Interviewer: The target is a DUF309 domain-containing protein from Megalodesulfovibrio gigas.

Target sequence: MLLQAVAAFNARAYWDCHYLLEPLWLADRNPTRDFFKGLIQVAGGLYHVDRNNRAGAVSLLHKGPAYLRPFAPQCQGLDVAACRIQAAAVLEFVQAVPPALPLPALPDTLRPRL

Starting antibody Fv, numbered sequentially along each chain: VH: QVQLVQSGAEVKKPGSSVKVSCKASGGTGDYDLISWVRQAPGQGLEWMGWINQLLDITNYAQKFQGRVIITADESSNTAYMELNSLKSEDTAVYYCAKQRRLFDLGGVSPMRFVLPIWGQGTMVTVSS VL: DIVLTQTPLSLPVSLGDQASISCRSSQSLVSSNGNTYLHWYLQKPGQSPKLLIYKVSNRASGVPDRFSGSGSGTDFTLKISRVEAEDLGVYFCSQTLNKSTETFGAGTKLELK

Modelled complex:
């Protein structure tokens, strides 16, 4: 499930990524529950970028990395510190686009990888 | 044991708006998925929409698109349903209900769900 | 739009009777993965609805085994093997197949004759 979700994320299939992570999040009763929530929200933020939903993108790219912070630098084999830095870069990109304009395609150099 | 407690009954004039609250309590505070369903007196159930706080998205039934606004406040574990431009046919009991996701094998959208936990209902009466 | 048609709209019974309620869908409720998204709720007088059965035949927690669901594709049945007083109320079928939405049938009132 986690490896499949990482593969979906790296393939830019962010809706599928969240769908694969949600059962893990719902089943986890430990502090690591927020690790899954943070990953879901980073993927959800990128989903919103690709669908020109500025408000959703800003919200989730802010919230998701905040949930991930306690799990930096690394958790369950994932580089959480890099994920947070990459998500912050995407958030900056989105916020630099004037609100009256649609969001352009996210440059490949800014696409996060897990 | 999650419980959903709704705001009290309201009497409204045609053309006005109503905002019903739904507070979740008694659980882990990890439920972000709330549906709203209404029932006119002596009538059946009518799904209005849901909010997914996890993903910051809403989905509305076509009938209510443009009149309903579903929101949530994560800090208070409270969801809200606002219905605008009220008419007499909007007289109904309004329920909030907590979703349980139903997952297909293979990670396929759309989101599918059931409603295992319901609030007590809020009567909204629209009359002159 | 998926329309659910319930029959009968009213079902008078005596306690101890077997009862059968039908729900027909305007289109198949089977997903591409073979799951079927037809559910049943009971609303007792003066109460909120309660989930009885999900995905055709799965009983929700705490639901007695005298309740059973069956059907396929577009035609579904809820059966109560021996009606008890606590079973009286309105039964709704619902579906959650498409567009992340839900629709309900009009309901079947199970009442004493």
């Amino acid at each position: 499930m986690l490896l499949q979700a990482v593969a979906a994320f790296n393939a830019r299939a962010y809706w599928d990524c969240h769908y694969l992570l949600e059962p893990l999040w719902l089943a986890d009763r430990n502090p690591t529950r927020d690790f899954f929530k943070g990953l879901i929200q980073v993927a959800g933020g990128l989903y919103h970028v690709d669908r020109n939903n500025r408000a959703g993108a800003v919200s989730l790219l802010h919230k998701g990395p905040a949930y991930l912070r306690p799990f930096a630098p690394q958790c369950q084999g994932l580089d959480v510190a890099a994920c947070r830095i990459q998500a912050a870069a995407v958030l900056e990109f989105v916020q630099a686009v004037p609100p009256a304009l649609p969001l352009p395609a996210l440059p490949d150099t800014l696409r996060p990888r897990l | 044991q999650v419980q959903l407690v709704q705001s009290g009954a309201e009497v409204k004039k045609p053309g006005s708006s109503v905002k019903v609250s739904c507070k979740a309590s008694g659980g882990t505070g990890d439920y972000d998925l709330i549906s709203w369903v209404r029932q006119a007196p002596g009538q059946g159930l009518e799904w209005m929409g849901w909010i997914n706080q996890l993903l910051d998205i809403t989905n509305y039934a076509q009938k209510f698109q443009g009149r309903v606004i579903i929101t949530a406040d994560e800090s208070s574990n409270t969801a809200y349903m606002e219905l605008n431009s009220l008419k007499s046919e909007d007289t109904a009991v309004y329920y909030c209900a907590k979703q349980r996701r139903l997952f297909d094998l293979g990670g396929v959208s759309p989101m599918r769900f059931v409603l295992p936990i319901w609030g007590q209902g809020t009567m909204v009466t629209v009359s002159s | 739009d998926i329309v659910l048609t319930q029959t009968p709209l009213s079902l008078p019974v005596s306690l101890g009777d077997q009862a059968s309620i039908s729900c027909r869908s305007s289109q198949s409720l089977v997903s591409s993965n073979g799951n079927t998204y037809l559910h049943w709720y009971l609303q007792k007088p003066g109460q909120s609805p309660k989930l009885l059965i999900y995905k055709v035949s799965n009983r929700a927690s705490g639901v007695p085994d005298r309740f059973s669901g069956s059907g396929s594709g577009t035609d579904f049945t809820l059966k109560i093997s021996r009606v008890e007083a606590e079973d009286l109320g309105v039964y709704f079928c619902s579906q959650t197949l498409n567009k992340s939405t839900e629709t309900f049938g009009a309901g079947t009132k199970l009442e004493l004759k």

Designer: Every structure and binding effect here is a computational prediction, not a measurement.

Interviewer: The first mutant combines VH D30W and L54S. Asp30 forms a salt bridge with the target's Arg33, while Leu54 rests against its Trp25, Lys37 and Ile40 and makes a backbone hydrogen bond to Gln41. Do you estimate that the pair strengthens, weakens or preserves binding?

Designer: Weakens it greatly, by this estimate, and no reliable bound structure emerges. Losing a charge pair or a nonpolar anchor could each be costly, so I can't divide the blame.

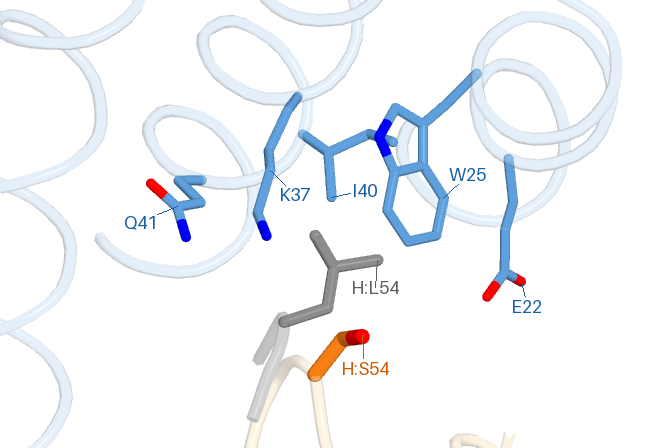
VH L54S near the target's Trp25, Lys37 and Ile40, with the old side chain gray, the new one orange and target residues blue. Throughout, dashed lines are the polar contacts of just the one model drawn; the discussion ignores those that don't recur across predictions.

Interviewer: Does VH L54F alone, replacing that same leucine, improve complementarity?

Designer: No, predicted binding worsens sharply, and the antibody's placement is again uncertain. Phenylalanine is also hydrophobic, so I suspect the space among the target's Trp25, Lys37 and Ile40 suits leucine's size and shape better than a rigid ring.

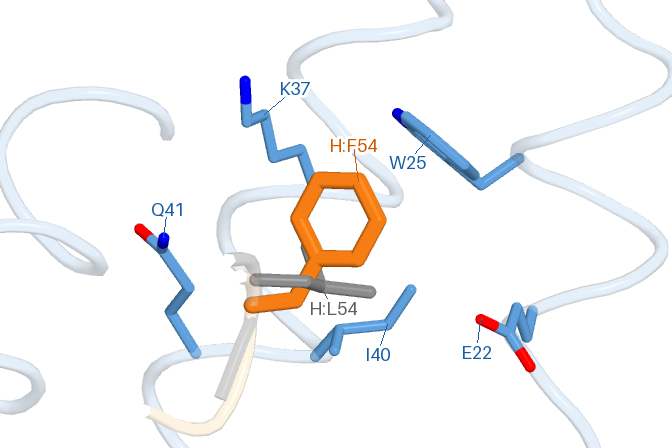
VH L54F with the target's Trp25, Lys37, Ile40 and Gln41.

Interviewer: VH Phe103, in CDR-H3, lies against the target's Tyr19, Glu22, Pro23 and Leu26. Is my colleague right that F103W binds more poorly than the template, our best design so far?

Designer: Yes, the prediction agrees. Tryptophan keeps those contacts except Leu26. Elsewhere, VH Glu74 loses its hydrogen bond to the target's Tyr67, and VH Met111 leaves the target's Trp15. The larger ring may shift how the antibody sits.

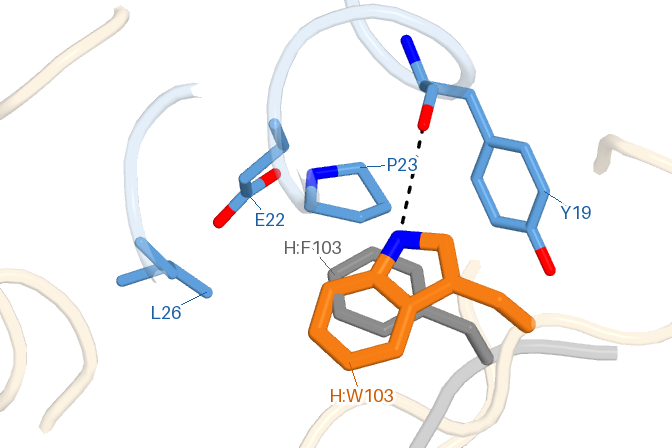
VH F103W with the target's Tyr19, Glu22, Pro23 and Leu26.

Interviewer: VH Ile57, in CDR-H2, touches the target's Trp15. What is your best estimate for I57M?

Designer: Stronger predicted binding, so this becomes the template. Methionine keeps Trp15 and also reaches the target's His48, while VH Val108 gains contact with the target's Asp16. A longer, flexible side chain probably spans the two rings more easily than branched isoleucine.

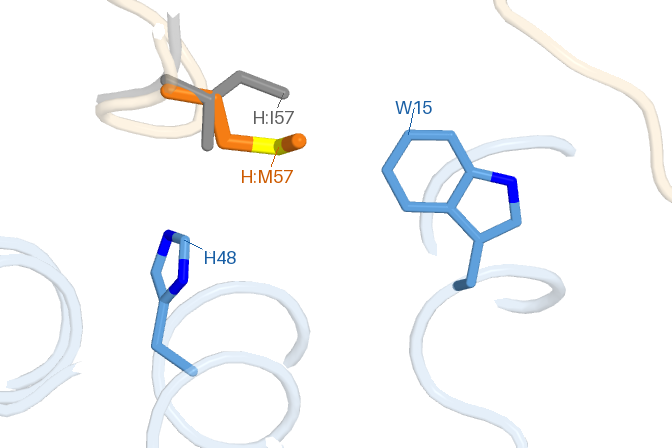
VH I57M with the target's Trp15 and His48.

Interviewer: VH Arg101 lies against the target's Glu22 and forms a salt bridge with it. Does R101E improve the fit?

Designer: No, predicted binding is about unchanged, and we keep arginine. Glutamate sits near the like charge of Glu22, but hydrogen-bonds to the target's His18 and touches its Tyr19. VH Leu105 and Pro110 gain contacts, while VH Glu74 and Val108 lose some. The gains may offset the repulsion and other losses.

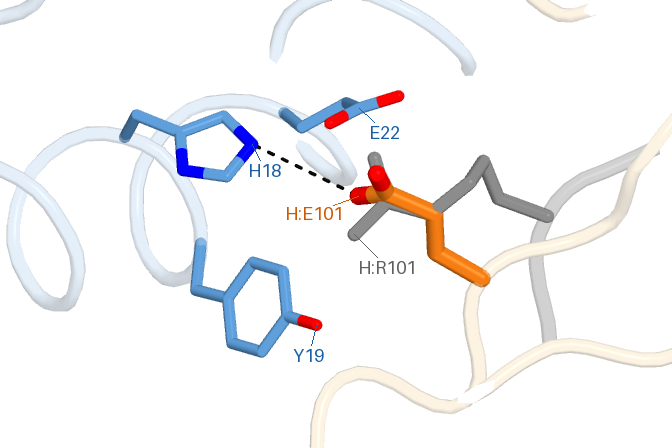
VH R101E with the target's His18, Tyr19 and Glu22.

Interviewer: VH Gln53 only grazes the target's Gln41. My colleague thinks Q53Y binds more poorly than the template. Your opinion?

Designer: It is predicted to bind far more poorly. Tyrosine merely brushes the target's Lys63, and neighbouring VH Leu54 trades side-chain contact with the target's Glu22 for Gln41. The ring might disturb the loop, but these small shifts don't explain so large a drop.

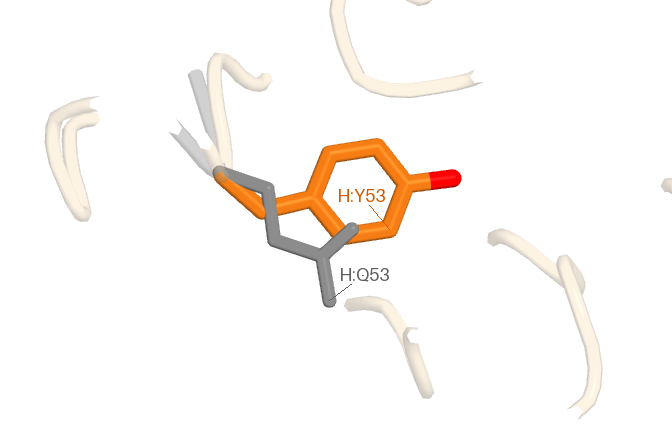
VH Q53Y, with no target residue close enough to be drawn.

Interviewer: VH Leu102 has only a glancing contact with the target's Tyr19. Would L102V strengthen, weaken or preserve binding?

Designer: Weaken it, by this estimate. Valine makes no lasting target contact, VH Val108 leaves the target's Asp16, and VH Glu74 loses its salt bridge to the target's Lys63. Leucine may help by supporting the shape of CDR-H3.

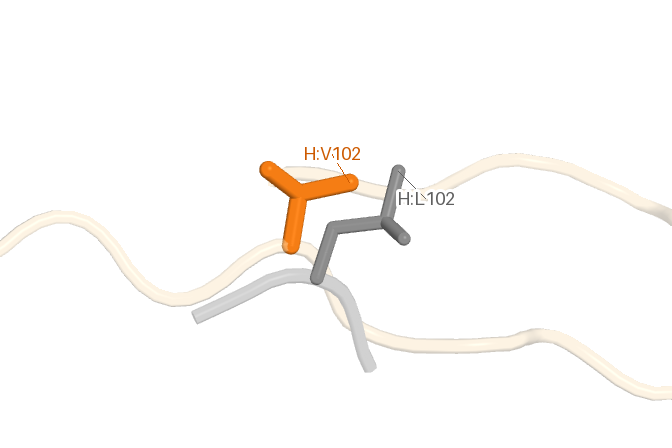
VH L102V, with no target residue near enough to be shown.

Interviewer: VH Leu55 nestles against the target's Trp15 and His18, and its backbone hydrogen-bonds to His48. Does L55P improve complementarity?

Designer: No, computed binding is much worse, with no dependable binding arrangement. Proline has less reach and restricts the backbone, so it could spoil both the packing and the loop's geometry.

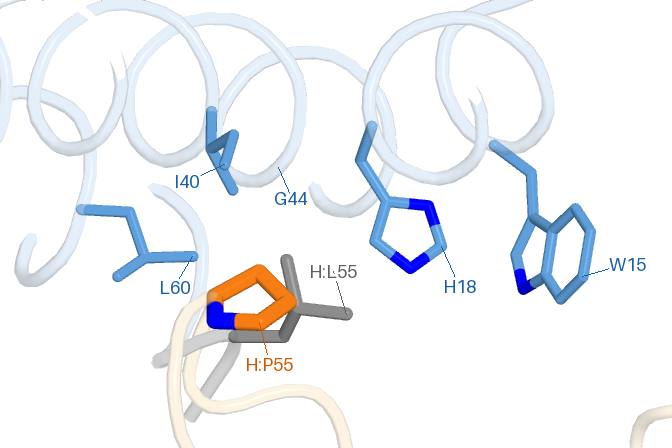
VH L55P with the target's Trp15, His18, Ile40 and Leu60.

Interviewer: Take VH L55Q, replacing that leucine again, with G107D, where glycine just skims the target's Tyr19. Is it true that this mutant binds more poorly than the template?

Designer: Yes, far more poorly in the prediction, and its position on the target is unresolved. Polar glutamine may be ill suited to leucine's largely nonpolar surroundings, but aspartate could also disturb CDR-H3. Neither mutation is isolated here.

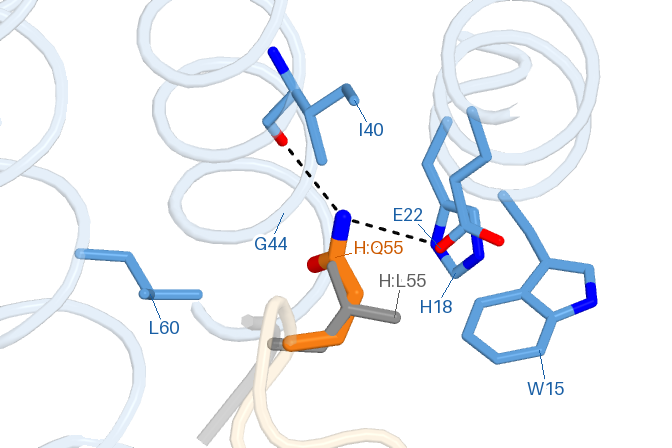
VH L55Q with the target's Trp15, His18, Ile40 and Leu60.

Interviewer: VH Met57 spans the target's Trp15 and His48. How do you estimate M57S affects binding?

Designer: Predicted binding weakens greatly. Serine loses Trp15 and hardly reaches His48. With methionine ahead of isoleucine and serine far behind methionine, this position seems to reward nonpolar reach.

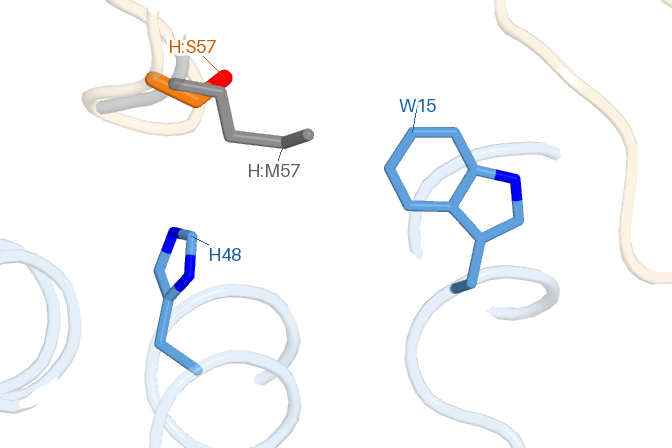
VH M57S with the target's Trp15 and His48.

Interviewer: VH Gln99, at the base of CDR-H3, has no persistent contact with the target. Does Q99V improve the interface?

Designer: Yes, predicted binding improves, and Val99 joins Met57 in the template. Valine makes no lasting contact either, but VH Arg101 gains a hydrogen bond to the target's His18. I infer an indirect effect, perhaps a better-positioned loop.

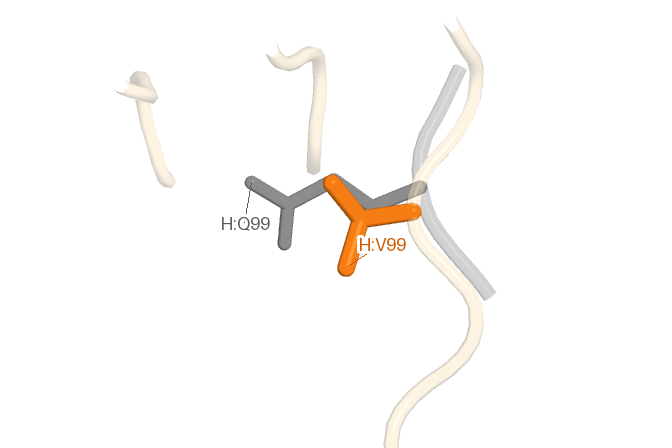
VH Q99V, with no target residue within drawing range.

Interviewer: So VH Arg101 now engages both His18 and Glu22 of the target. My colleague expects R101F to bind more poorly. Do you?

Designer: Yes, the predicted loss is large. Phenylalanine makes only faint contact with Glu22, and VH Val108 loses the target's Asp16. Since glutamate was tolerated on the earlier template, this position probably needs a side chain capable of polar bonds more than it needs positive charge.

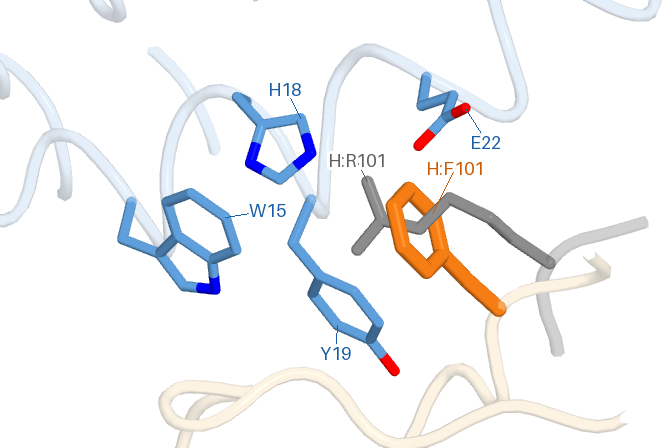
VH R101F with the target's His18, Tyr19 and Glu22.

Interviewer: Next come VH L55I and F103L together. Leu55 meets the target's Trp15, His18 and His48, and Phe103 its Tyr19, Glu22, Pro23 and Leu26. Stronger, weaker or preserved binding?

Designer: Much weaker, by this estimate. Ile55 keeps His18 and the backbone bond to His48, but swaps Trp15 for the target's Gly44. Leu103 retains only Tyr19 and Pro23. VH Asn52 gains a hydrogen bond to the target's Glu22, yet VH Met57 loses His48, and VH Arg101 and Asp104 lose their bonds to His18 and Tyr19 respectively. Staying hydrophobic seems insufficient, though I can't say which mutation matters more.

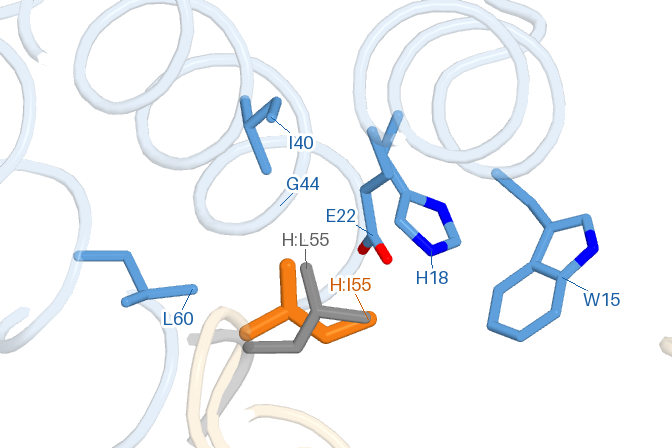
VH L55I with the target's Trp15, His18 and Gly44.

Interviewer: Consider VH D32N with D56H. Asp32 touches the target's Trp25. Asp56 hydrogen-bonds to its Ser59, touches Leu60 and forms a salt bridge with Lys63. Does the pair improve complementarity?

Designer: Yes, modelled binding improves, and both enter the template. Asn32 stays against Trp25. His56 gives up the salt bridge but keeps the hydrogen bond, and lies along the target's Gly56, Ser59 and Leu60. VH Arg101 loses its packing against the target's Glu22 but remains paired with it. Histidine's broader contact may help, as may removing a charge beside Trp25, so neither mutation gets sole credit.

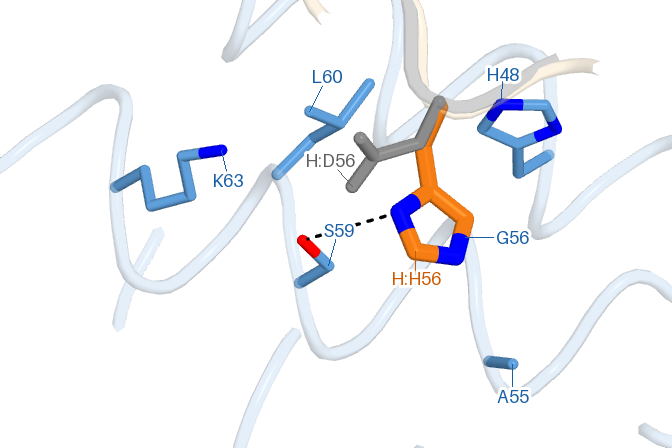
VH D56H with the target's Gly56, Ser59, Leu60 and Lys63.

Interviewer: The backbone of VH Gly107 now hydrogen-bonds to the target's Tyr19. Is my colleague right that G107E binds more poorly than the template?

Designer: No, predicted binding is comparable, and glycine stays. Glutamate keeps the same backbone bond and adds no contact, which suggests its side chain is tolerated without contributing.

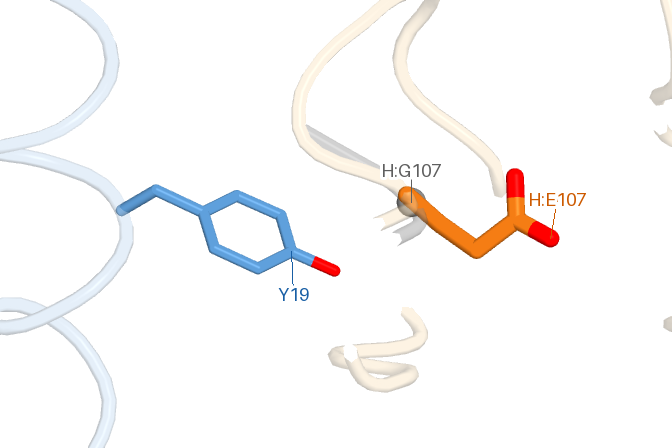
VH G107E with the target's Tyr19.

Interviewer: Which design comes out best overall?

Designer: The one carrying VH D32N, D56H, I57M and Q99V, with VL unchanged. It is predicted to bind far better than the start, with a confidently modelled interface.

Final design: VH: QVQLVQSGAEVKKPGSSVKVSCKASGGTGDYNLISWVRQAPGQGLEWMGWINQLLHMTNYAQKFQGRVIITADESSNTAYMELNSLKSEDTAVYYCAKVRRLFDLGGVSPMRFVLPIWGQGTMVTVSS VL: DIVLTQTPLSLPVSLGDQASISCRSSQSLVSSNGNTYLHWYLQKPGQSPKLLIYKVSNRASGVPDRFSGSGSGTDFTLKISRVEAEDLGVYFCSQTLNKSTETFGAGTKLELK

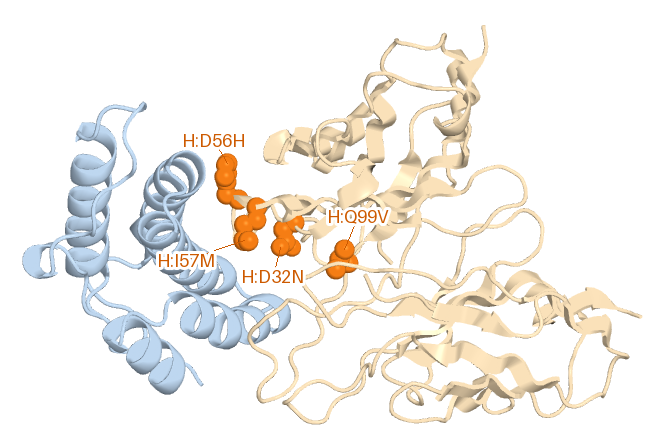
The final complex, with the target pale blue, the binder pale orange and side chains that differ from the start as orange spheres.

Interviewer: What does this target want from a binder?

Designer: The predictions favor closely fitted nonpolar side chains from CDR-H2 against its helices: VH Leu54 at the target's Trp25, Lys37 and Ile40, VH Leu55 at Trp15 and His18, and VH Met57 across Trp15 and His48. VH His56, along Ser59 and Leu60, is favored in combination with VH Asn32 at Trp25.

In CDR-H3, they favor Phe103 over the target's Tyr19 and Pro23, a polar-bonding residue at 101 near its His18 and Glu22, and Val99 and Leu102 as likely loop supports. VH Asp104, Gly107 and Val108 add backbone bonds around the target's Tyr19 and Trp15. VH Asp30 pairs with the target's Arg33, and framework VH Glu74 with its Lys37 and Lys63, though neither salt-bridging residue is tested alone.

In VH, the predictions argue against aromatic rings at 53, 54 and 101, a larger ring at 103, proline at 55, and shortening 57 or 102. They favor matching shape and reach over simply adding hydrophobic bulk.